Scientist: What surface does the binder cover on this target, an SCP2 domain-containing protein from Chloroflexota? The design is a helical minibinder of 92 residues.

Target: MPTFETAEDMQDVLRAMAELIQADAALLQASKGKNLTISYEFPDLDVFFYTNFLDGSVEAGLDEWEDADIQLTMDSDIFDGMFTGRVNAAKAAMKGELAFSGNVASAMRLQGLMDDFKRLYLQAKG

Starting binder: MRRRRRSAKEKRRELKEELLELVEEYYEKHQDRAEELEQKIEETEDEEEREEYERELREYQRIGFIFILAYFFGDDDEIKEIIEMAKAILAQ

The two are predicted to dock like this:
């Protein structure tokens, strides 16, 4: 079965993830000293998501965010597969299934944040 | 000094540290050129030259991003494969 059958299915998970991200003490602590904006587009469902790290706080939501430091485009199943370990992200990018725009140095600022990010995504899925 | 067995967790940590070092070396090798390209893209009036600069910048960003994805999401075998790729690229 596909991970998300409708846009609403994915939006429900992402909305839950946004709430968790904005309230998680470990993630907020790890975000201190980091200013980084990330946007996500899921064209198969016409869904948008953003996570903006603002030196100890995080803003997240489902609006389209222009001019993010890092801009990601992928189908919704690729996103889920990356965070659940079902999809090899590097190979997906090599095959054009994951598109990236932005500064490589900015992406390394995600170091120290990603474990909490993965944990919160899995928690949002339930 | 006494170091005998490495756990699977320690072996994975060592792989990730090796990849991180290669990613940092990739940045150092290309960072000045990437910044120069960004400036040239903004300043050039020749569309063909701009597209060439954009292509070069996109290749730098794409390669770096692939290494970063392996670092964040790869299993041990995937990280080992990407380490060999990074070494080959840096040897050029």
């Amino acid at each position: 079965m596909p991970t998300f059958e409708t846009a609403e299915d994915m939006q429900d998970v992402l909305r839950a993830m946004a709430e968790l991200i904005q309230a998680d003490a470990a993630l907020l602590q790890a975000s201190k000293g980091k200013n980084l904006t990330i946007s996500y587009e899921f064209p198969d469902l016409d869904v948008f998501f953003y996570t903006n790290f603002l030196d100890g706080s995080v803003e997240a939501g489902l609006d389209e965010w222009e001019d993010a430091d890092i801009q990601l485009t992928m189908d919704s199943d690729i996103f889920d597969g990356m965070f659940t370990g079902r999809v090899n992200a590097a190979k997906a990018a090599m095959k054009g299934e994951l598109a990236f725009s932005g500064n490589v140095a900015s992406a390394m600022r995600l170091q120290g944040l990603m474990d909490d990010f993965k944990r919160l995504y899995l928690q949002a899925k339930g | 000094m006494r170091r005998r067995r490495r756990s699977a967790k320690e072996k994975r940590r060592e792989l990730k540290e090796e990849l991180l070092e290669l990613v940092e070396e990739y940045y150092e090798k290309h960072q000045d050129r990437a910044e120069e390209l960004e400036q040239k893209i903004e300043e050039t009036e020749d569309e063909e030259e701009r597209e060439e600069y954009e292509r070069e910048l996109r290749e730098y960003q794409r390669i770096g991003f692939i290494f970063i994805l392996a670092y964040f999401f790869g299993d041990d075998d995937e990280i080992k494969e990407i380490i060999e790729m990074a070494k080959a690229i840096l040897a050029q």

Colleague: A largely hydrophobic, mostly helical patch that includes the target's Met82, Phe83, Met94, Val104, Met108 and Met114, along with polar Asn88, Lys91, Gln111 and Lys118. The binder's second helix supplies most contacts, helped by the first and third. All structures and binding effects here are computed predictions, not measurements.

Scientist: The first step is R5E+Q61N. The binder's Arg5, in a loop, has no lasting contact, while Gln61, in helix two, rests on target Val104. Is the variant predicted to bind less or more avidly than the start?

Colleague: More avidly, so it becomes the parent, the design that further edits build on. Asn61 hydrogen-bonds to the backbone of target Gly102 and Val104 and lies against Asn103. The shorter amide may fit that backbone better, though Glu5, still without steady contact, could contribute.

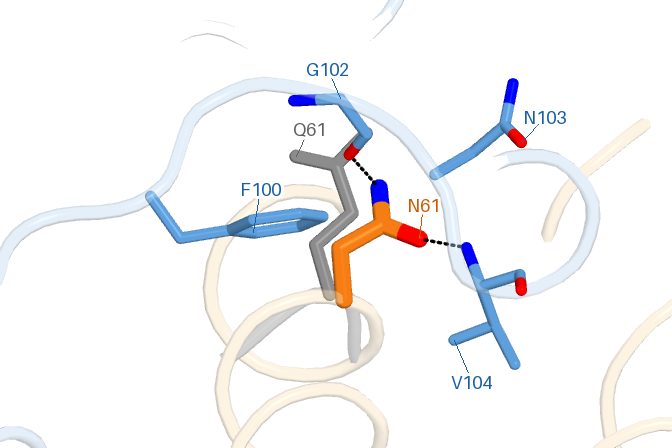
Q61N beside target Gly102, Asn103 and Val104, with the old side chain gray, the new one orange and target residues blue. Throughout, dashed lines are the polar contacts of just the one model drawn; the text follows the consensus of the predictions, so the two can differ.

Scientist: Next is F72Y+E78L. Phe72, in helix two, contacts target Leu110, Gln111 and Met114, with a backbone hydrogen bond to Lys118. Glu78, in helix three, hydrogen-bonds to target Asn88. Does the variant retain less predicted affinity than the parent?

Colleague: Yes, far less. Tyr72 keeps only target Gln111, Leu78 meets target Lys91, and the binder's Leu20, Ile66 and Leu69 lose contacts, despite gains elsewhere. The hydroxyl may suit a greasy site poorly, but neither edit is isolated.

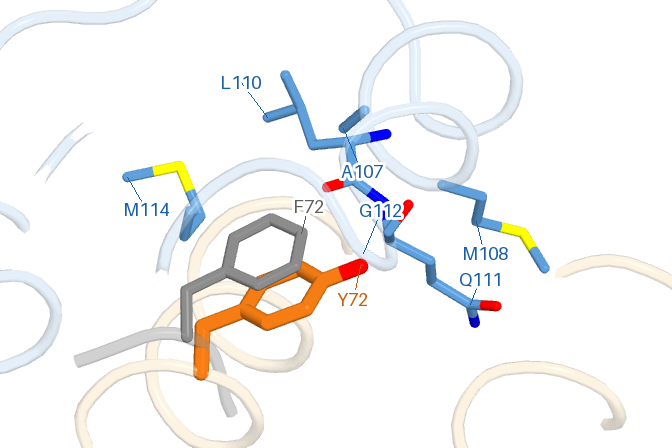
F72Y with target Leu110, Gln111 and Met114.

Scientist: I66M+E78Y changes Ile66, which sits in helix two against target Ala90 and Met94, and again replaces the partner of target Asn88. Is that bad news for predicted binding?

Colleague: Yes, very bad news. No reliable bound arrangement emerges, so contacts cannot explain it. Either the longer methionine or the bulky tyrosine might crowd the interface.

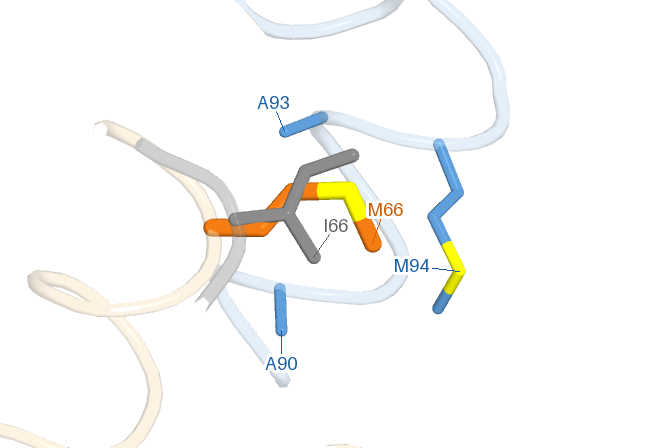
I66M, laid onto the parent's pose, with target Ala90, Ala93 and Met94.

Scientist: L69D+E78P alters that same glutamate and Leu69, which lies in helix two on target Ala89, Ala90 and Leu98. Should we expect it to bind less or more avidly?

Colleague: Much less avidly, and its placement is uncertain. Burying a carboxylate is costly and proline can disrupt a helix, so either edit could be responsible.

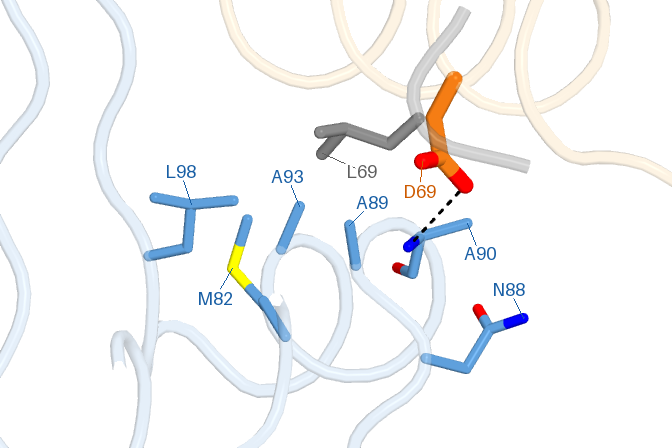
L69D with target Ala89, Ala90 and Leu98.

Scientist: Now L20T+I68F. In the parent, Leu20 of helix one touches target Gln111, and Ile68 of helix two touches target Ala107 and Met108. Does the variant keep less computed affinity?

Colleague: Yes, much less, with no dependable docking. The ring may be too large for that space, or threonine may support helix one poorly.

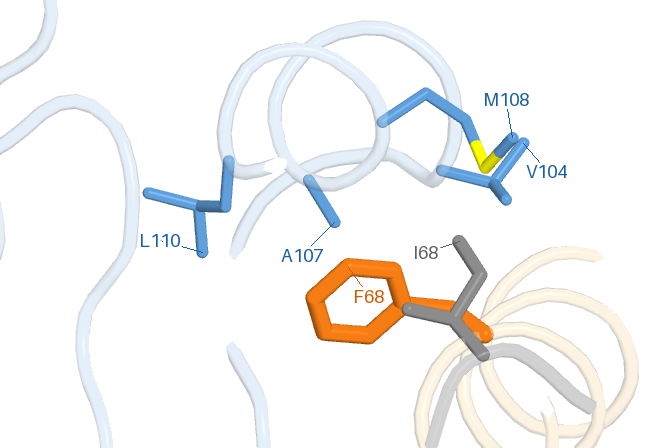
I68F with target Val104, Ala107 and Met108.

Scientist: G64L+F73N falls within helix two. Gly64 grazes target Val104, while Phe73 nestles among target Met82, Phe83, Ala89, Met114 and Lys118. Is this bad news for modelled binding?

Colleague: Yes, it is far worse, and no trustworthy complex results. Asparagine probably cannot fill that hydrophobic pocket, and leucine may clash where glycine fits.

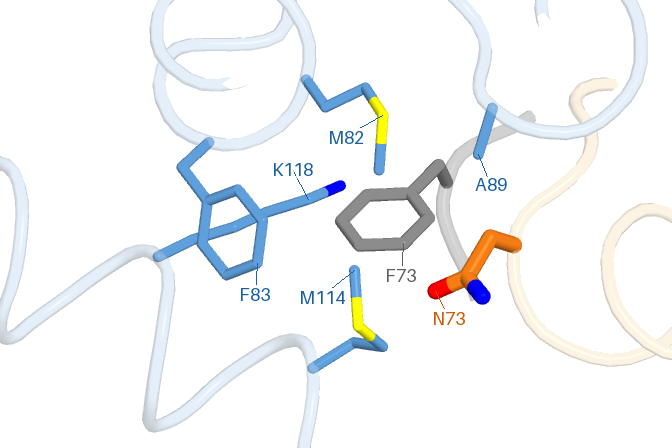
F73N with target Met82, Phe83 and Met114.

Scientist: L20M alone replaces the leucine against target Gln111. Is this variant expected to bind less or more avidly?

Colleague: More avidly, and it is the new parent. Met20 also rests on target Gln111, so the contacts do not explain the gain. A flexible, unbranched chain may simply settle there more easily.

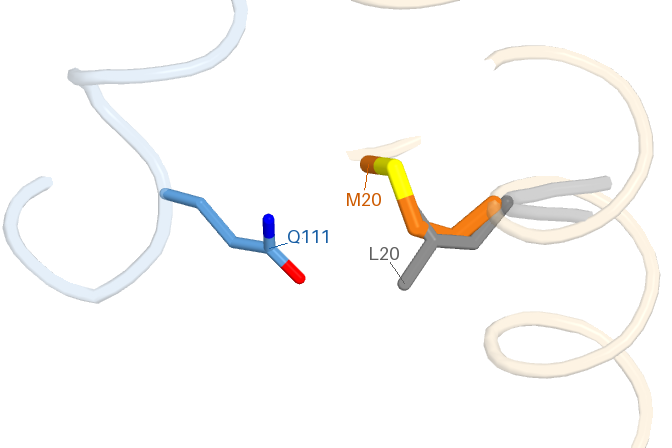
L20M beside target Gln111.

Scientist: E24R reverses a charge in helix one, where Glu24 only brushes target Met108. Does it retain less predicted affinity?

Colleague: No, about the same, so the parent stays. Arg24 makes fuller contact with target Met108, but that apparently adds little.

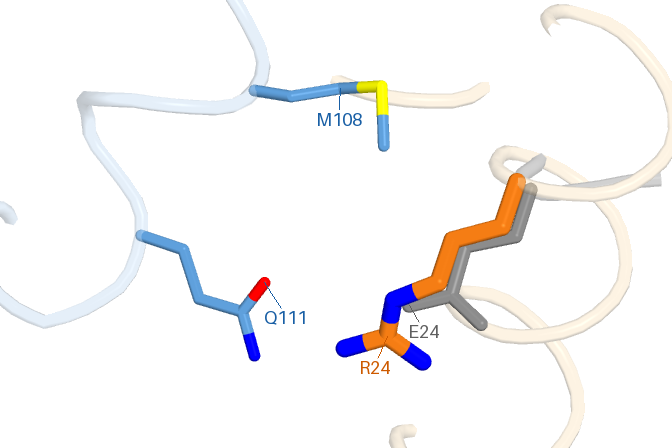
E24R with target Met108 and Gln111.

Scientist: E78D shortens the glutamate, which in this parent leans on target Asn88. Is that bad news for computed binding?

Colleague: No, neither good nor bad, and it is not kept. Asp78 hydrogen-bonds to target Asn88, while the binder's Ile82 loses touch with target Ala90. The two effects may cancel.

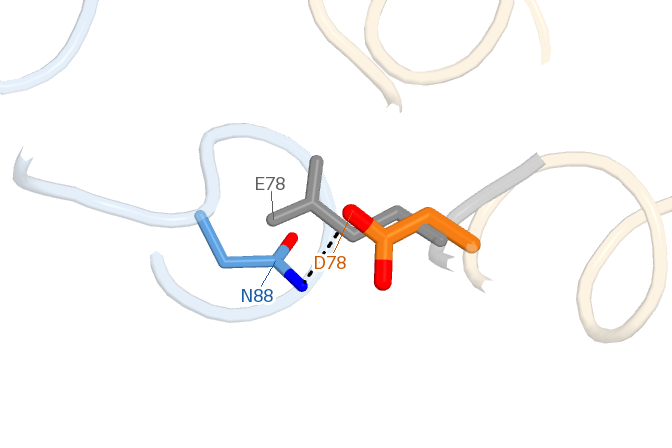
E78D beside target Asn88.

Scientist: In R62V+F73L, the old Arg62 of helix two skims target Ala93 and Met94, and Phe73 fills its pocket around target Phe83. Does the prediction have it binding less or more avidly?

Colleague: Far less avidly. Val62 just reaches target Phe100. Leu73 keeps target Met82, Phe83 and Ala89 but loses Met114 and Lys118, and the binder's Phe72 loses its backbone hydrogen bond. Leucine probably underfills the pocket, though the valine may share the blame.

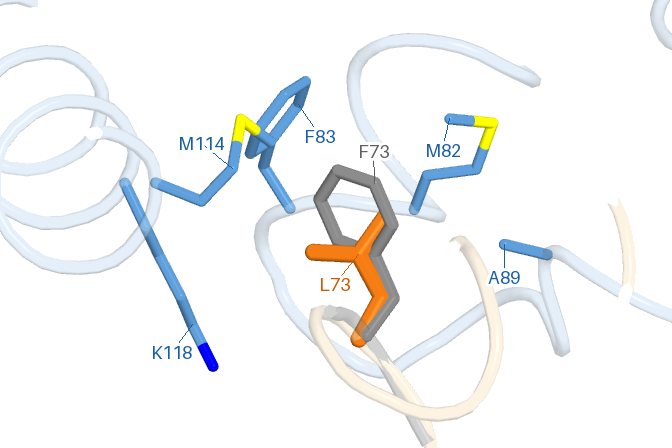
F73L with target Met82, Phe83, Ala89, Met114 and Lys118.

Scientist: R62K changes only that arginine, in light contact with target Ala93 and Met94. Does the variant hold less modelled affinity?

Colleague: No, it holds about the same, and the parent stands. Lys62 grazes the same residues, suggesting that either long, positive side chain serves here.

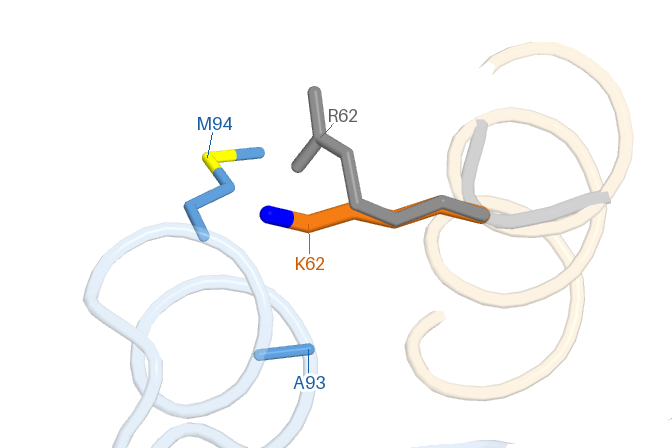
R62K with target Ala93 and Met94.

Scientist: M20L+I82L swaps the methionine on target Gln111 back to leucine and changes Ile82, which sits in helix three against target Ala90. Is it bad news for predicted binding?

Colleague: Yes, very bad, with no credible placement. The earlier parent with Leu20 does dock and differs from this variant only at binder position 82. That suggests isoleucine's shape matters there, beyond the cost of giving up Met20.

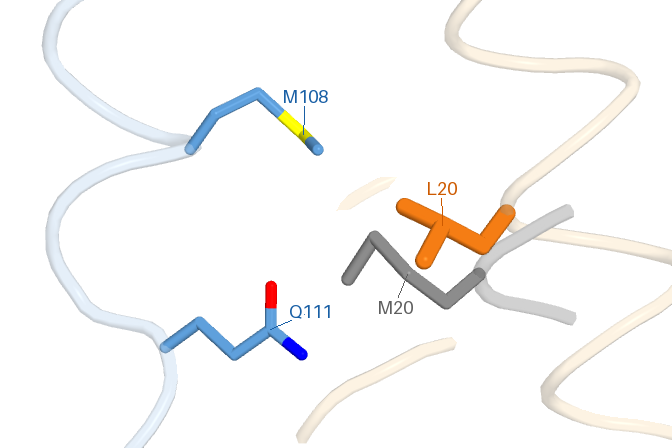
M20L with target Met108 and Gln111.

Scientist: E81D shortens Glu81 in helix three, which forms a salt bridge with target Lys91. Is it predicted to bind less or more avidly?

Colleague: About equally avidly, and Glu81 stays. Asp81 has no persistent target contact, so the bridge seems to contribute little, as is common for charge pairs exposed to water.

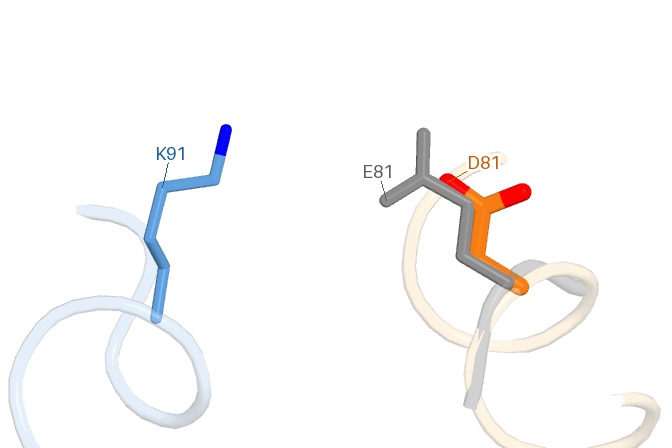
E81D with target Lys91.

Scientist: F72Y+F73Y adds a hydroxyl to each ring, one lying by target Leu110 and Met114, the other by target Met82 and Phe83. Does this retain less computed affinity?

Colleague: Yes, far less, and the binder cannot be placed with confidence. Buried hydroxyls need hydrogen-bond partners, which these sites may lack. The step does not separate the two edits.

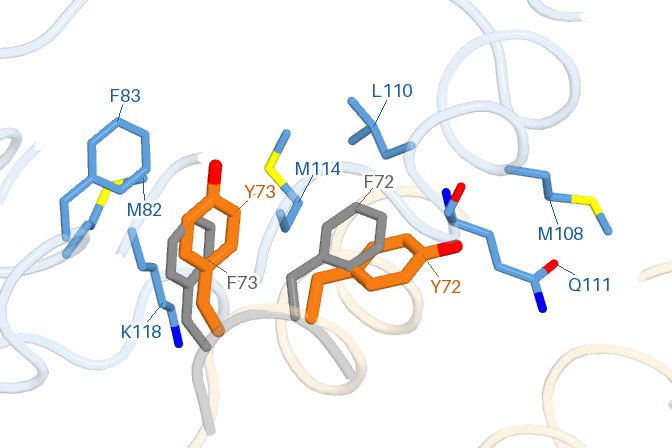
F72Y+F73Y with target Met82, Phe83, Leu110 and Met114.

Scientist: F73I changes only the ring between target Met82, Phe83 and Met114. Is that bad news for modelled binding?

Colleague: Yes, very bad news, leaving no convincing bound arrangement. This edit isolates binder position 73, where being hydrophobic is evidently not enough. A need for a flat, nonpolar ring would also fit the asparagine, leucine and tyrosine variants.

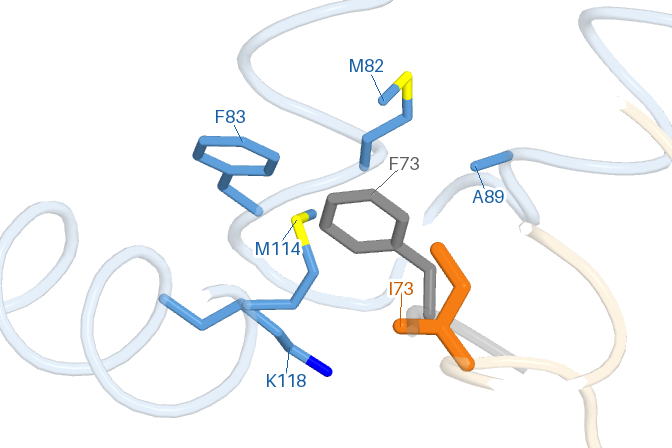
F73I with target Met82, Phe83, Ala89 and Met114.

Scientist: I68L+E78A replaces the isoleucine on target Ala107 and Met108 and the glutamate against target Asn88. Is it expected to bind less or more avidly?

Colleague: More avidly, and both edits pass into the parent. Leu68 keeps the same partners, while Ala78 hardly reaches target Asn88. Leucine may fit more comfortably, and both new residues favor helices, but neither can be credited alone.

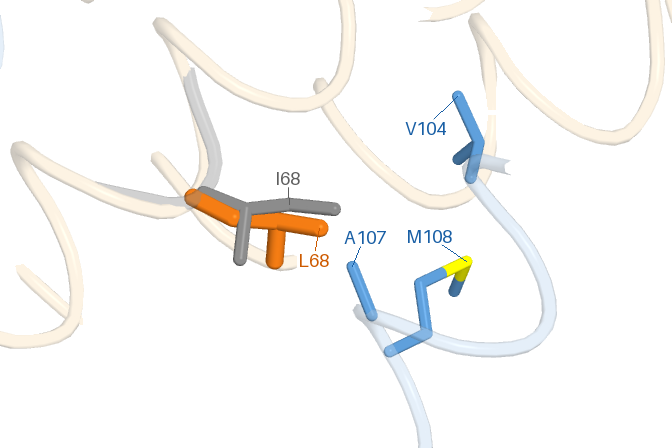
I68L with target Val104, Ala107 and Met108.

Scientist: F72Q replaces the phenylalanine that covers target Leu110, Gln111 and Met114 and has the backbone hydrogen bond to Lys118. Does the variant retain less predicted affinity?

Colleague: Yes, far less. Gln72 touches only target Met114, and the hydrogen bond is gone. A flexible, polar side chain probably cannot replace the ring's broad surface.

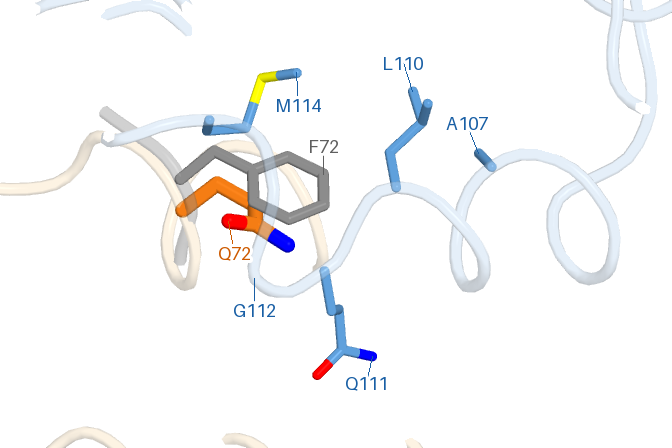
F72Q with target Leu110, Gln111 and Met114.

Scientist: Which design comes out best overall?

Colleague: The one carrying R5E+L20M+Q61N+I68L+E78A, predicted to bind far better than the start, with a confidently modelled interface.

Its sequence: MRRRERSAKEKRRELKEELMELVEEYYEKHQDRAEELEQKIEETEDEEEREEYERELREYNRIGFIFLLAYFFGDDDAIKEIIEMAKAILAQ

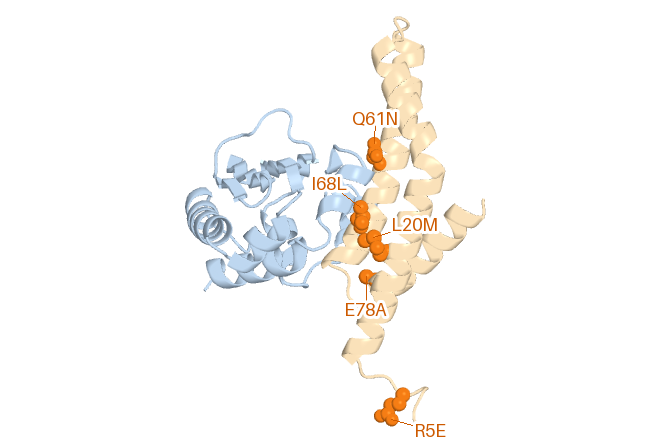
The whole final complex, with the target pale blue, the binder pale orange and side chains that differ from the start as orange spheres.

Scientist: What does this target want from a binder?

Colleague: The predictions favor a hydrophobic face on helix two, anchored by Phe72 on target Leu110, Gln111 and Met114, and by Phe73 in the pocket around target Met82 and Phe83. The binder's Phe65, Ile66, Leu68 and Leu69 extend that face, and Asn61 offers a short amide to the target's backbone. On the flanking helices, they favor Met20 against target Gln111 and Ile82 against target Ala90.

There is more latitude at binder positions 24, 62, 78 and 81, where an added contact or a lost salt bridge can leave predicted binding unchanged. The predictions argue most clearly against replacing either anchoring phenylalanine. Less certainly, because those edits come in pairs, they argue against charge at binder position 69 and larger or longer side chains at 64, 66 and 68.